The target is the addiction module toxin RelE from unclassified Spirochaetota, possibly a single domain of it.

Target sequence: MSKLKYNIFYSDEVFSHLLSIDKKYWPQIKHKIIEQLIHEPDTETRNRKPLSNPPIDDRWELRFGPQNCFRVFYKIDYHNNEVLILAIGVKIKEKLYIGKKEIKL

Starting minibinder: MSRRLVAEALREVRRFLREGESPEALAAFIMKHYFNTDDPDAFLEAVLRALEEGRPELAGDPERRELLEEVREIRDEAERQRRRR

Predicted structure:
């Protein structure tokens, strides 16, 4: 059997988040999203973690990039084999920024 | 599909330059379509061609010139990502 593929969609807010990230990182971000999320978005690895413990919804994060600083937050729709990218952020010195806004725990 | 998306991108970038749309609006358009396209290399080449062909005196704006250089950097980084396969 061939591997299940997911279609990847970006919420409109993500594009405002990406504007606060240096454009030279956009290819790495796009590549990693496709590479990691098209086949097994719900398999926990060092790069993909569920947002809750225990996992109680379909919300996940993808971690990658220089000094593991990029965070991609996504939701999985199993009925339609879709991954919706909800936000893209940067972690700097233990603080998460989405767009220009620091996100508190 | 990617051919239609690339042709649309070329047409829209030329329209932005001709009509004097803001560099921010053009950058947002480029970003949204870059992430959504199945053929990012073709998309970037179409954008670069449109910016280079239509930019001179009509673009006059240093911010548009800076955008051209940023798109070139994106293309160069995209090529580096492919070579890491």
């Amino acid at each position: 059997m061939s591997k299940l593929k997911y279609n990847i969609f970006y919420s409109d807010e993500v594009f405002s988040h990406l504007l606060s990230i240096d454009k030279k990182y956009w290819p790495q971000i796009k590549h990693k999203i496709i590479e990691q999320l098209i086949h097994e978005p719900d398999t926990e690895t060092r790069n993909r973690k569920p947002l809750s413990n225990p996992p109680i919804d379909d919300r996940w994060e993808l971690r990658f990039g220089p000094q593991n600083c990029f965070r991609v937050f996504y939701k999985i729709d199993y009925h339609n084999n879709e991954v919706l990218i909800l936000a893209i952020g940067v972690k700097i010195k233990e603080k998460l920024y989405i767009g220009k806004k620091e996100i508190k725990l | 599909m990617s051919r239609r998306l690339v042709a649309e991108a070329l047409r829209e970038v030329r329209r932005f330059l001709r009509e004097g749309e803001s560099p921010e609006a053009l950058a947002a358009f480029i970003m949204k379509h870059y992430f959504n396209t199945d053929d990012p290399d073709a998309f970037l080449e179409a954008v670069l061609r449109a910016l280079e062909e239509g930019r001179p005196e009509l673009a006059g704006d240093p911010e548009r010139r800076e955008l051209l250089e940023e798109v070139r950097e994106i293309r160069d980084e995209a090529e580096r990502q492919r070579r890491r396969r």

All structures and binding effects here are computed predictions, not measurements.

Step 1 puts isoleucine in place of the binder's Val13, threonine in place of Ala78 and glutamine in place of Arg85. Of these, only Ala78 has a steady contact, with target Pro27. Could you tell me whether these mutations improve predicted affinity?

Result: Yes, predicted affinity improves, and this becomes the working design. Ile13 makes no steady contact and Thr78 only grazes Pro27, but Gln85 hydrogen-bonds to target His31, which binder Gln81 now also touches. Those new contacts may explain the gain, though no mutation is tested alone.

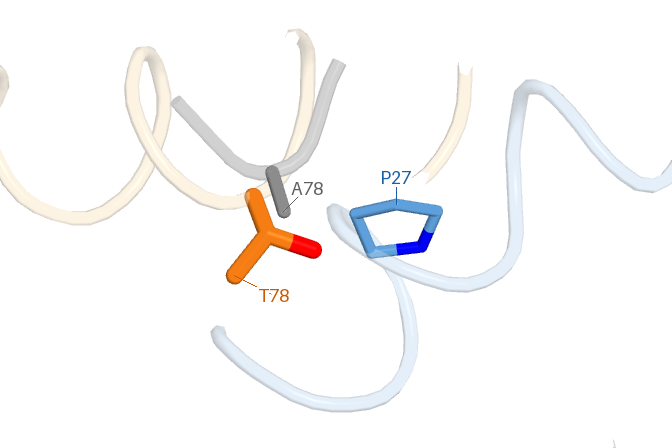
Threonine in place of Ala78 near target Pro27, with the old side chain gray, the new one orange and target residues blue. In every panel, a dashed line is a polar contact in that particular model; some don't hold up in repeat predictions, and the text doesn't count them.

Step 2 puts alanine in place of Met31, which lies in the binder's second helix against target Phe15, Leu18, Leu19 and Trp26. Is predicted binding better, or not?

Result: Better, yes, and Ala31 joins the working design. It keeps only Phe15 and Trp26, while binder Leu67 gains target Lys23 and a few contacts elsewhere lapse. A smaller side chain may let the helices settle more comfortably on this hydrophobic patch.

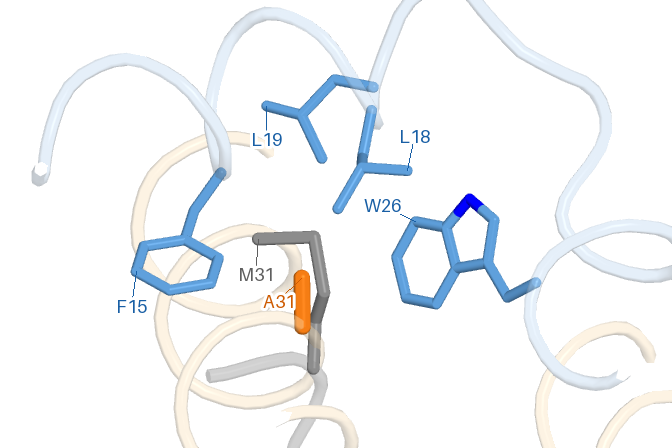
Alanine in place of Met31, with target Phe15, Leu18, Leu19 and Trp26.

Step 3 tries leucine in place of Ala28 and threonine in place of Asn36. Ala28 grazes target Phe15 and Leu19, and Asn36 grazes target Tyr10 and Phe15. Do these mutations compromise modelled binding?

Result: No, modelled binding is intact but no better, so neither is kept. Leu28 rests on target Phe15, Ser16 and Leu19, and Thr36 on Tyr10. Extra contact need not bring a gain.

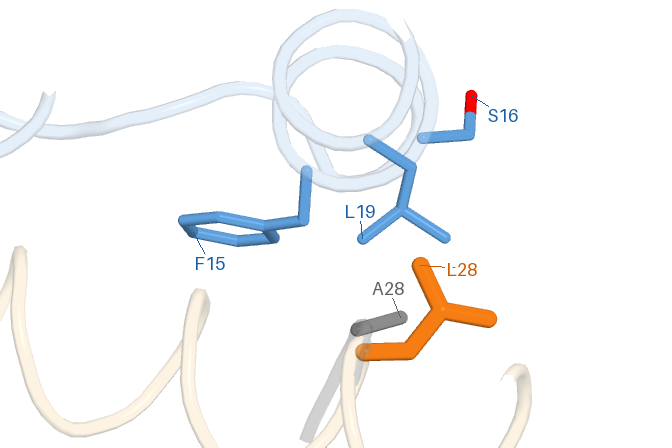
Leucine in place of Ala28, with target Phe15, Ser16 and Leu19.

Step 4 puts glutamine in place of Tyr34, which lies against target Pro27 and Lys30 and hydrogen-bonds to Lys30 through the backbone. True or false: this variant would outperform the working design.

Result: False, it is predicted to underperform, and Tyr34 stays. Gln34 keeps the hydrogen bond but loses the packing. The aromatic ring probably covers the proline and the lysine's hydrocarbon stem better than a flexible amide can.

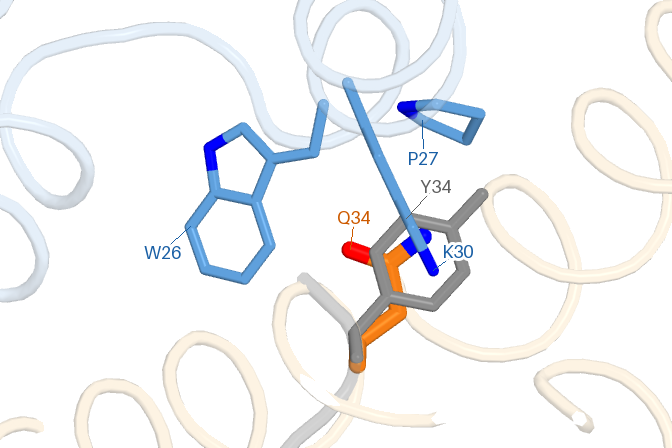
Glutamine in place of Tyr34, with target Trp26, Pro27 and Lys30.

Step 5 tries tyrosine in place of Leu10, in the first helix, and valine in place of Arg64, in the fourth. Neither steadily touches the target. Does predicted affinity improve?

Result: No, predicted affinity is steady, and both are set aside. The new side chains also stay off the target, which likely explains the tie.

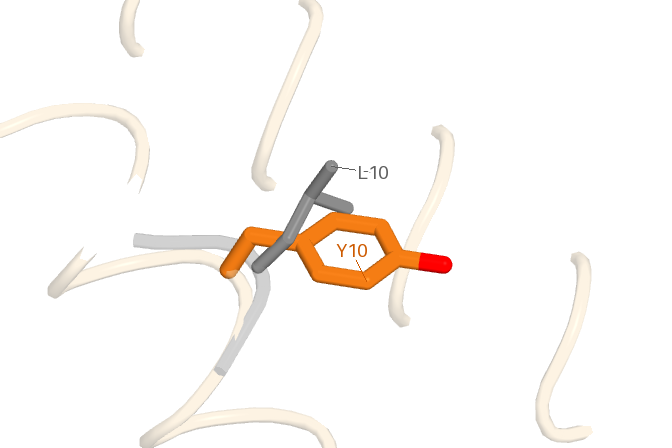
Tyrosine in place of Leu10, with no target residue close enough to draw.

Step 6 puts lysine in place of Glu73 and serine in place of Ile74, both in the fourth helix. Glu73 touches target Lys24, and Ile74 sits against target Lys23, Trp26 and Pro27. Is computed binding better, or not?

Result: It is computed to be far worse, and both are discarded. Lys73 barely reaches Lys24, while Ser74 loses Trp26 and only skims Lys23 and Pro27. Lost hydrophobic packing is a likely cause, and like charges may contribute.

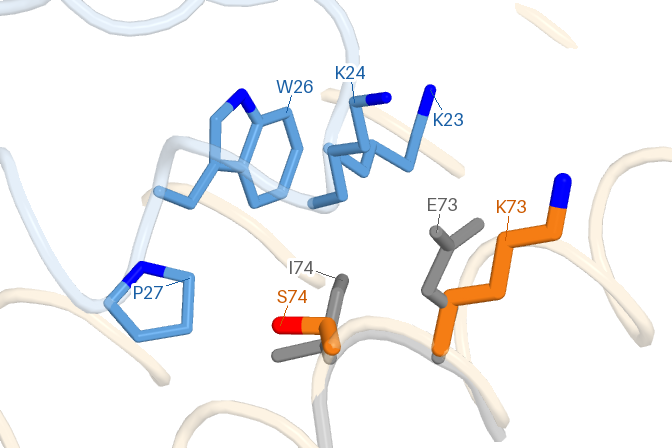
Serine in place of Ile74 and lysine in place of Glu73, with target Lys23, Lys24, Trp26 and Pro27.

Step 7 tries alanine in place of Thr78, which grazes target Pro27, and leucine in place of Gln81, which touches target Pro27 and Gln28. Is predicted binding compromised?

Result: No, it is predicted to hold level, and the working design stands. Ala78 packs against Pro27 and Leu81 keeps the glutamine's partners, suggesting that this edge accepts polar or nonpolar side chains.

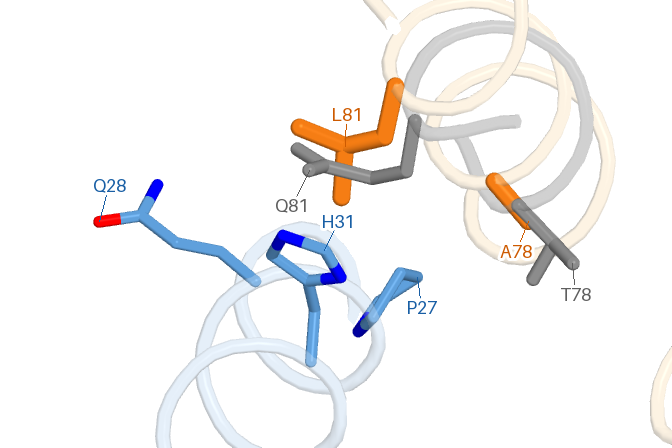
Leucine in place of Gln81 and alanine in place of Thr78, with target Pro27, Gln28 and His31.

Step 8 tests leucine alone in place of Ala28, which lightly touches target Phe15 and Leu19. True or false: this variant would bind better than the working design.

Result: False, the two are predicted to tie, so Ala28 stays. Leucine again meets target Phe15, Ser16 and Leu19, and binder Phe35 regains a backbone hydrogen bond to target Lys30, without a clear benefit.

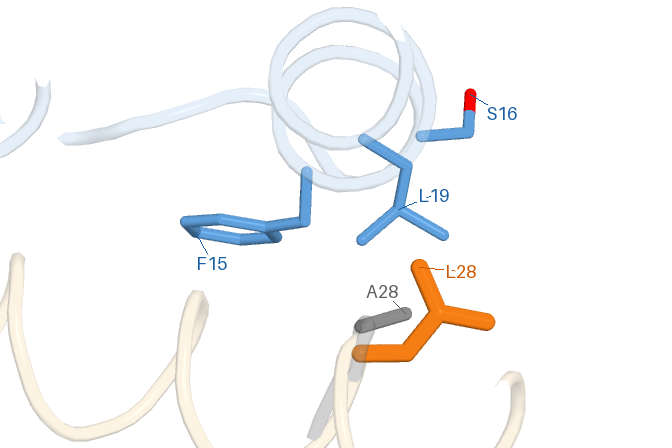
Leucine in place of Ala28, with target Phe15, Ser16 and Leu19.

Step 9 puts asparagine in place of His33, a second-helix residue without steady target contact. Could you say whether modelled affinity improves?

Result: No, modelled affinity is steady, and His33 remains. Asn33 makes no steady contact either. Binder Lys32 gains a salt bridge to target Asp12 while binder Leu67 leaves target Lys23, shifts that may offset each other.

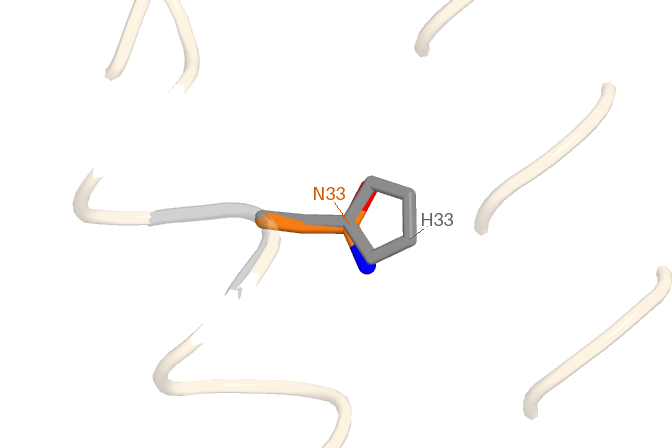
Asparagine in place of His33, with no target residue close enough to draw.

Step 10 puts glutamine in place of Asn36, which just brushes target Tyr10 and Phe15. Is predicted binding better, or not?

Result: Not better; the prediction is about the same, and Asn36 stays. The longer glutamine lies against both rings, but a polar side chain may gain little there.

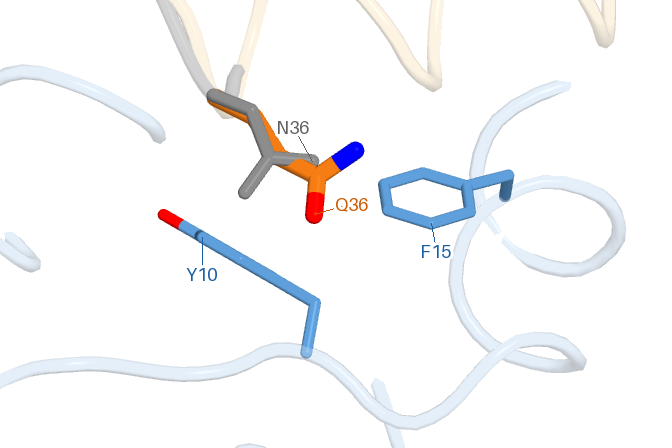
Glutamine in place of Asn36, with target Tyr10 and Phe15.

Step 11 tries aspartate in place of Lys32, methionine in place of Asn36 and lysine in place of Glu73. Lys32 rests on target Phe15, Asn36 brushes target Tyr10 and Phe15, and Glu73 touches target Lys24. Do these mutations compromise computed binding?

Result: Yes, computed binding is compromised, and none is kept. Asp32 still touches Phe15, Met36 meets Tyr10 and Lys73 hardly reaches Lys24. Repulsion between Asp32 and target Asp12, or between the lysines, is plausible but not isolated.

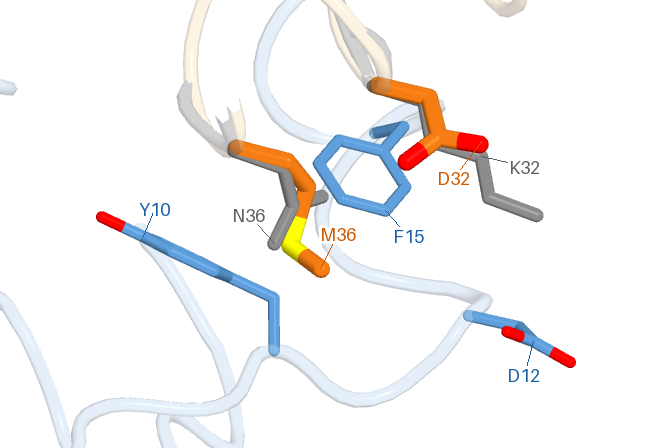
Methionine in place of Asn36 and aspartate in place of Lys32, with target Tyr10, Asp12 and Phe15.

Step 12 puts methionine in place of Phe35 and glycine in place of Glu77. Phe35 nestles among target Tyr10, Leu18, Trp26, Ile29 and Lys30, and Glu77 touches target Pro27. True or false: this variant would outperform the working design.

Result: False, the prediction is a tie, and neither is adopted. Met35 loses Trp26 and Ile29 but gains target Phe15 and a backbone hydrogen bond to Lys30, while Gly77 only skims Pro27. Flexible, hydrophobic methionine seems an adequate substitute here.

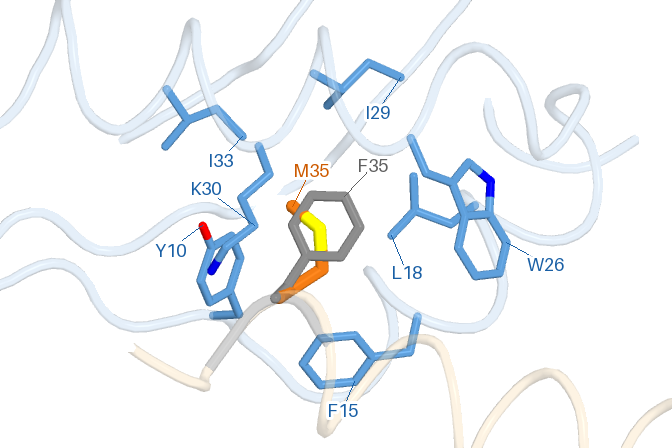
Methionine in place of Phe35, with target Tyr10, Phe15, Leu18, Trp26, Ile29 and Lys30.

Step 13 pairs leucine in place of Ala28, which grazes target Phe15 and Leu19, with glycine in place of Ala46, a third-helix residue without steady target contact. Does predicted affinity improve?

Result: Yes, predicted affinity improves, and both enter the working design. Leu28 covers target Phe15, Ser16 and Leu19, and binder Phe35 recovers its backbone hydrogen bond to target Lys30. Leucine alone did the same and only tied, and Gly46 stays off the target, so the contacts do not explain the gain.

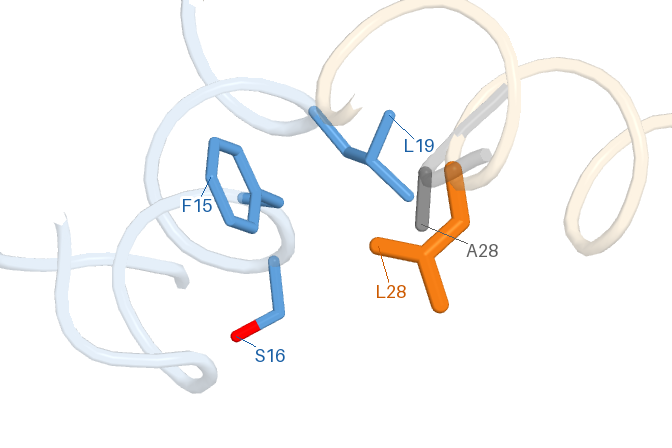
Leucine in place of Ala28, with target Phe15, Ser16 and Leu19.

Step 14 tries leucine in place of both Glu73, which touches target Lys24, and Gln85, which hydrogen-bonds to target His31. Is modelled binding better, or not?

Result: Not better; modelled binding is about level, and neither is kept. Leu73 grazes Lys24 and Leu85 leaves His31, which binder Gln81 picks up. The terminal hydrogen bond appears dispensable.

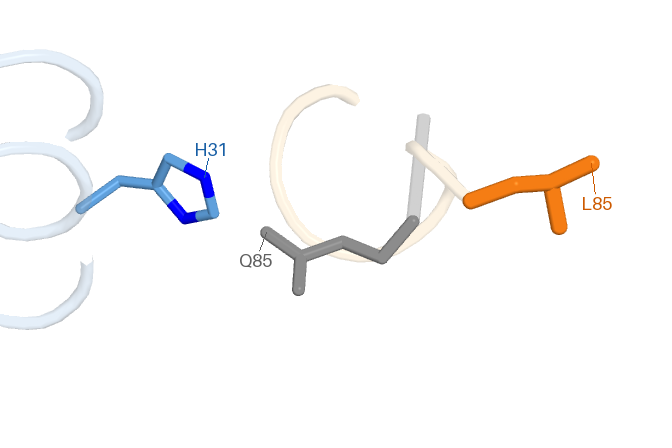
Leucine in place of Gln85, with target His31.

Step 15 puts leucine in place of Phe35, which sits among target Tyr10, Leu18, Trp26, Ile29 and Lys30, and alanine in place of Leu67, which touches target Lys23. Is predicted binding compromised?

Result: Yes, predicted binding weakens, and both are dropped. Leu35 trades Trp26 and Ile29 for target Phe15, Ala67 loses Lys23, and binder Tyr34 slips off target Pro27. Methionine made the same trade at position 35 in a variant that tied, so leucine's branched shape or the smaller Ala67 may be responsible.

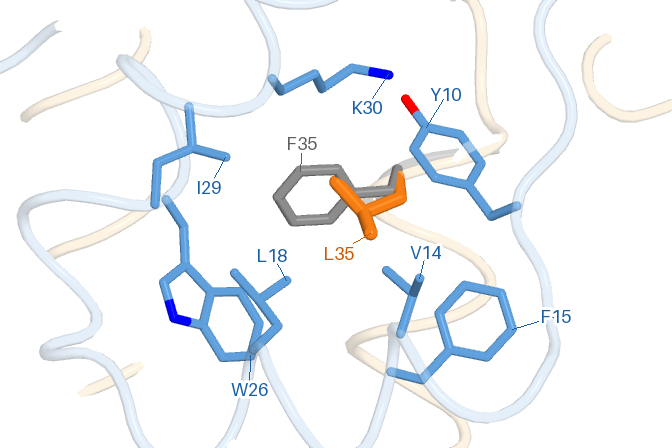
Leucine in place of Phe35, with target Tyr10, Phe15, Leu18, Trp26, Ile29 and Lys30.

Step 16 tries glutamine in place of Glu70, which forms a salt bridge with target Lys23, and lysine in place of Glu73, which touches target Lys24. True or false: this variant would outperform the working design.

Result: False, the two are computed to tie, and the glutamates stay. Gln70 hydrogen-bonds to Lys23, apparently standing in for the salt bridge, while Lys73 has no steady contact. Since Lys73 is tolerated here, its companion mutations become likelier causes of the losses in steps 6 and 11.

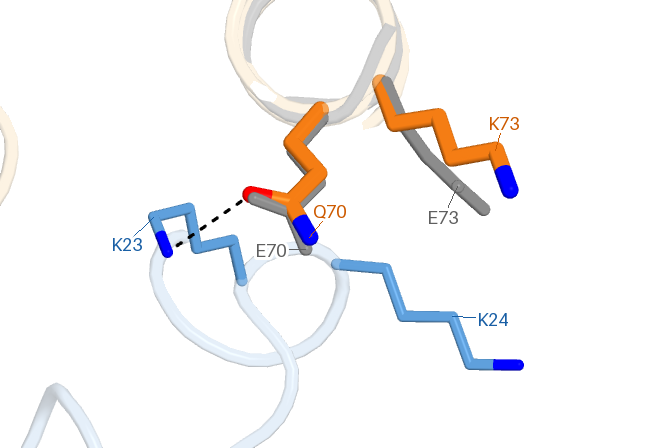
Glutamine in place of Glu70 and lysine in place of Glu73, with target Lys23 and Lys24.

Step 17 puts glutamate in place of Ala31, phenylalanine in place of Lys32 and leucine in place of Phe35. Between them, these residues cover target Tyr10, Phe15, Leu18, Trp26, Ile29 and Lys30. Could you tell me whether predicted affinity improves?

Result: No, predicted affinity drops sharply, and all are rejected. The variant cannot be placed reliably on the target, so its contacts are unknown. Burying the charge of Glu31 against aromatic rings could be costly, but any of the mutations may contribute.

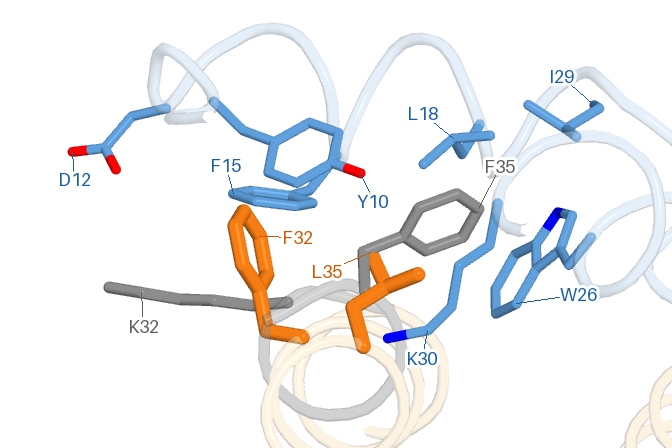
Leucine in place of Phe35 and phenylalanine in place of Lys32, laid onto the earlier design's pose near target Tyr10, Asp12, Phe15 and Trp26.

Step 18 puts methionine in place of Ile74, which rests on target Lys23, Trp26 and Pro27. Is computed binding better, or not?

Result: Not better; computed binding is essentially unchanged, and Ile74 stays. Met74 keeps the same partners, suggesting that hydrophobic bulk matters more here than exact shape.

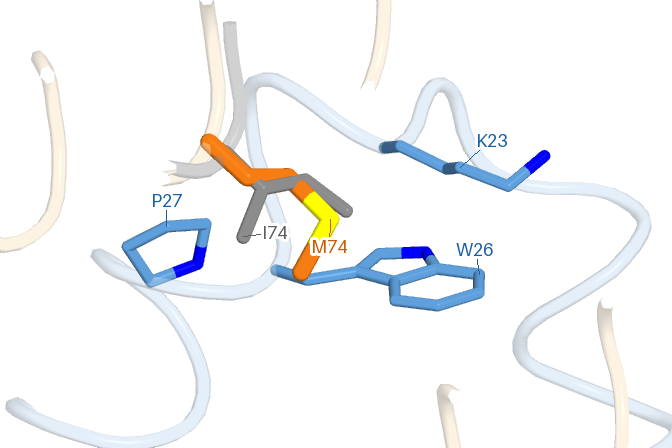
Methionine in place of Ile74, with target Lys23, Trp26 and Pro27.

The best design is the one from step 13, carrying Ile13, Leu28, Ala31, Gly46, Thr78 and Gln85. It is predicted to bind far better than the start, with a confidently modelled interface.

Final sequence: MSRRLVAEALREIRRFLREGESPEALALFIAKHYFNTDDPDAFLEGVLRALEEGRPELAGDPERRELLEEVREIRDETERQRRRQ

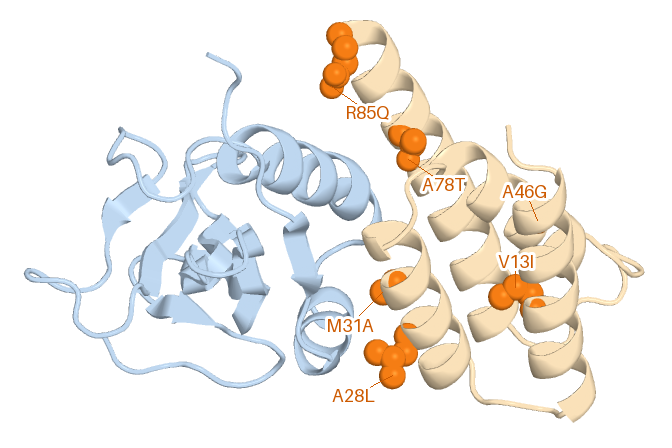
The final complex, with the target pale blue, the binder pale orange and side chains that differ from the start as orange spheres.

For this target, the predictions favor hydrophobic cover, from the binder's second and fourth helices, over target Phe15, Leu18, Trp26 and Pro27. They favor small alanine at binder position 31, an aromatic ring at 34, phenylalanine or perhaps methionine at 35, and isoleucine or methionine at 74. Leucine at 28 fits, but helps only in the variant that also has Gly46. Target Lys23 accepts glutamate or glutamine at binder position 70, and positions 73, 78, 81 and 85 appear forgiving.

The predictions disfavor glutamine at binder position 34. Less certainly, because these come only in combinations, they argue against serine at 74, acidic residues at 31 or 32, phenylalanine at 32, leucine at 35 and alanine at 67.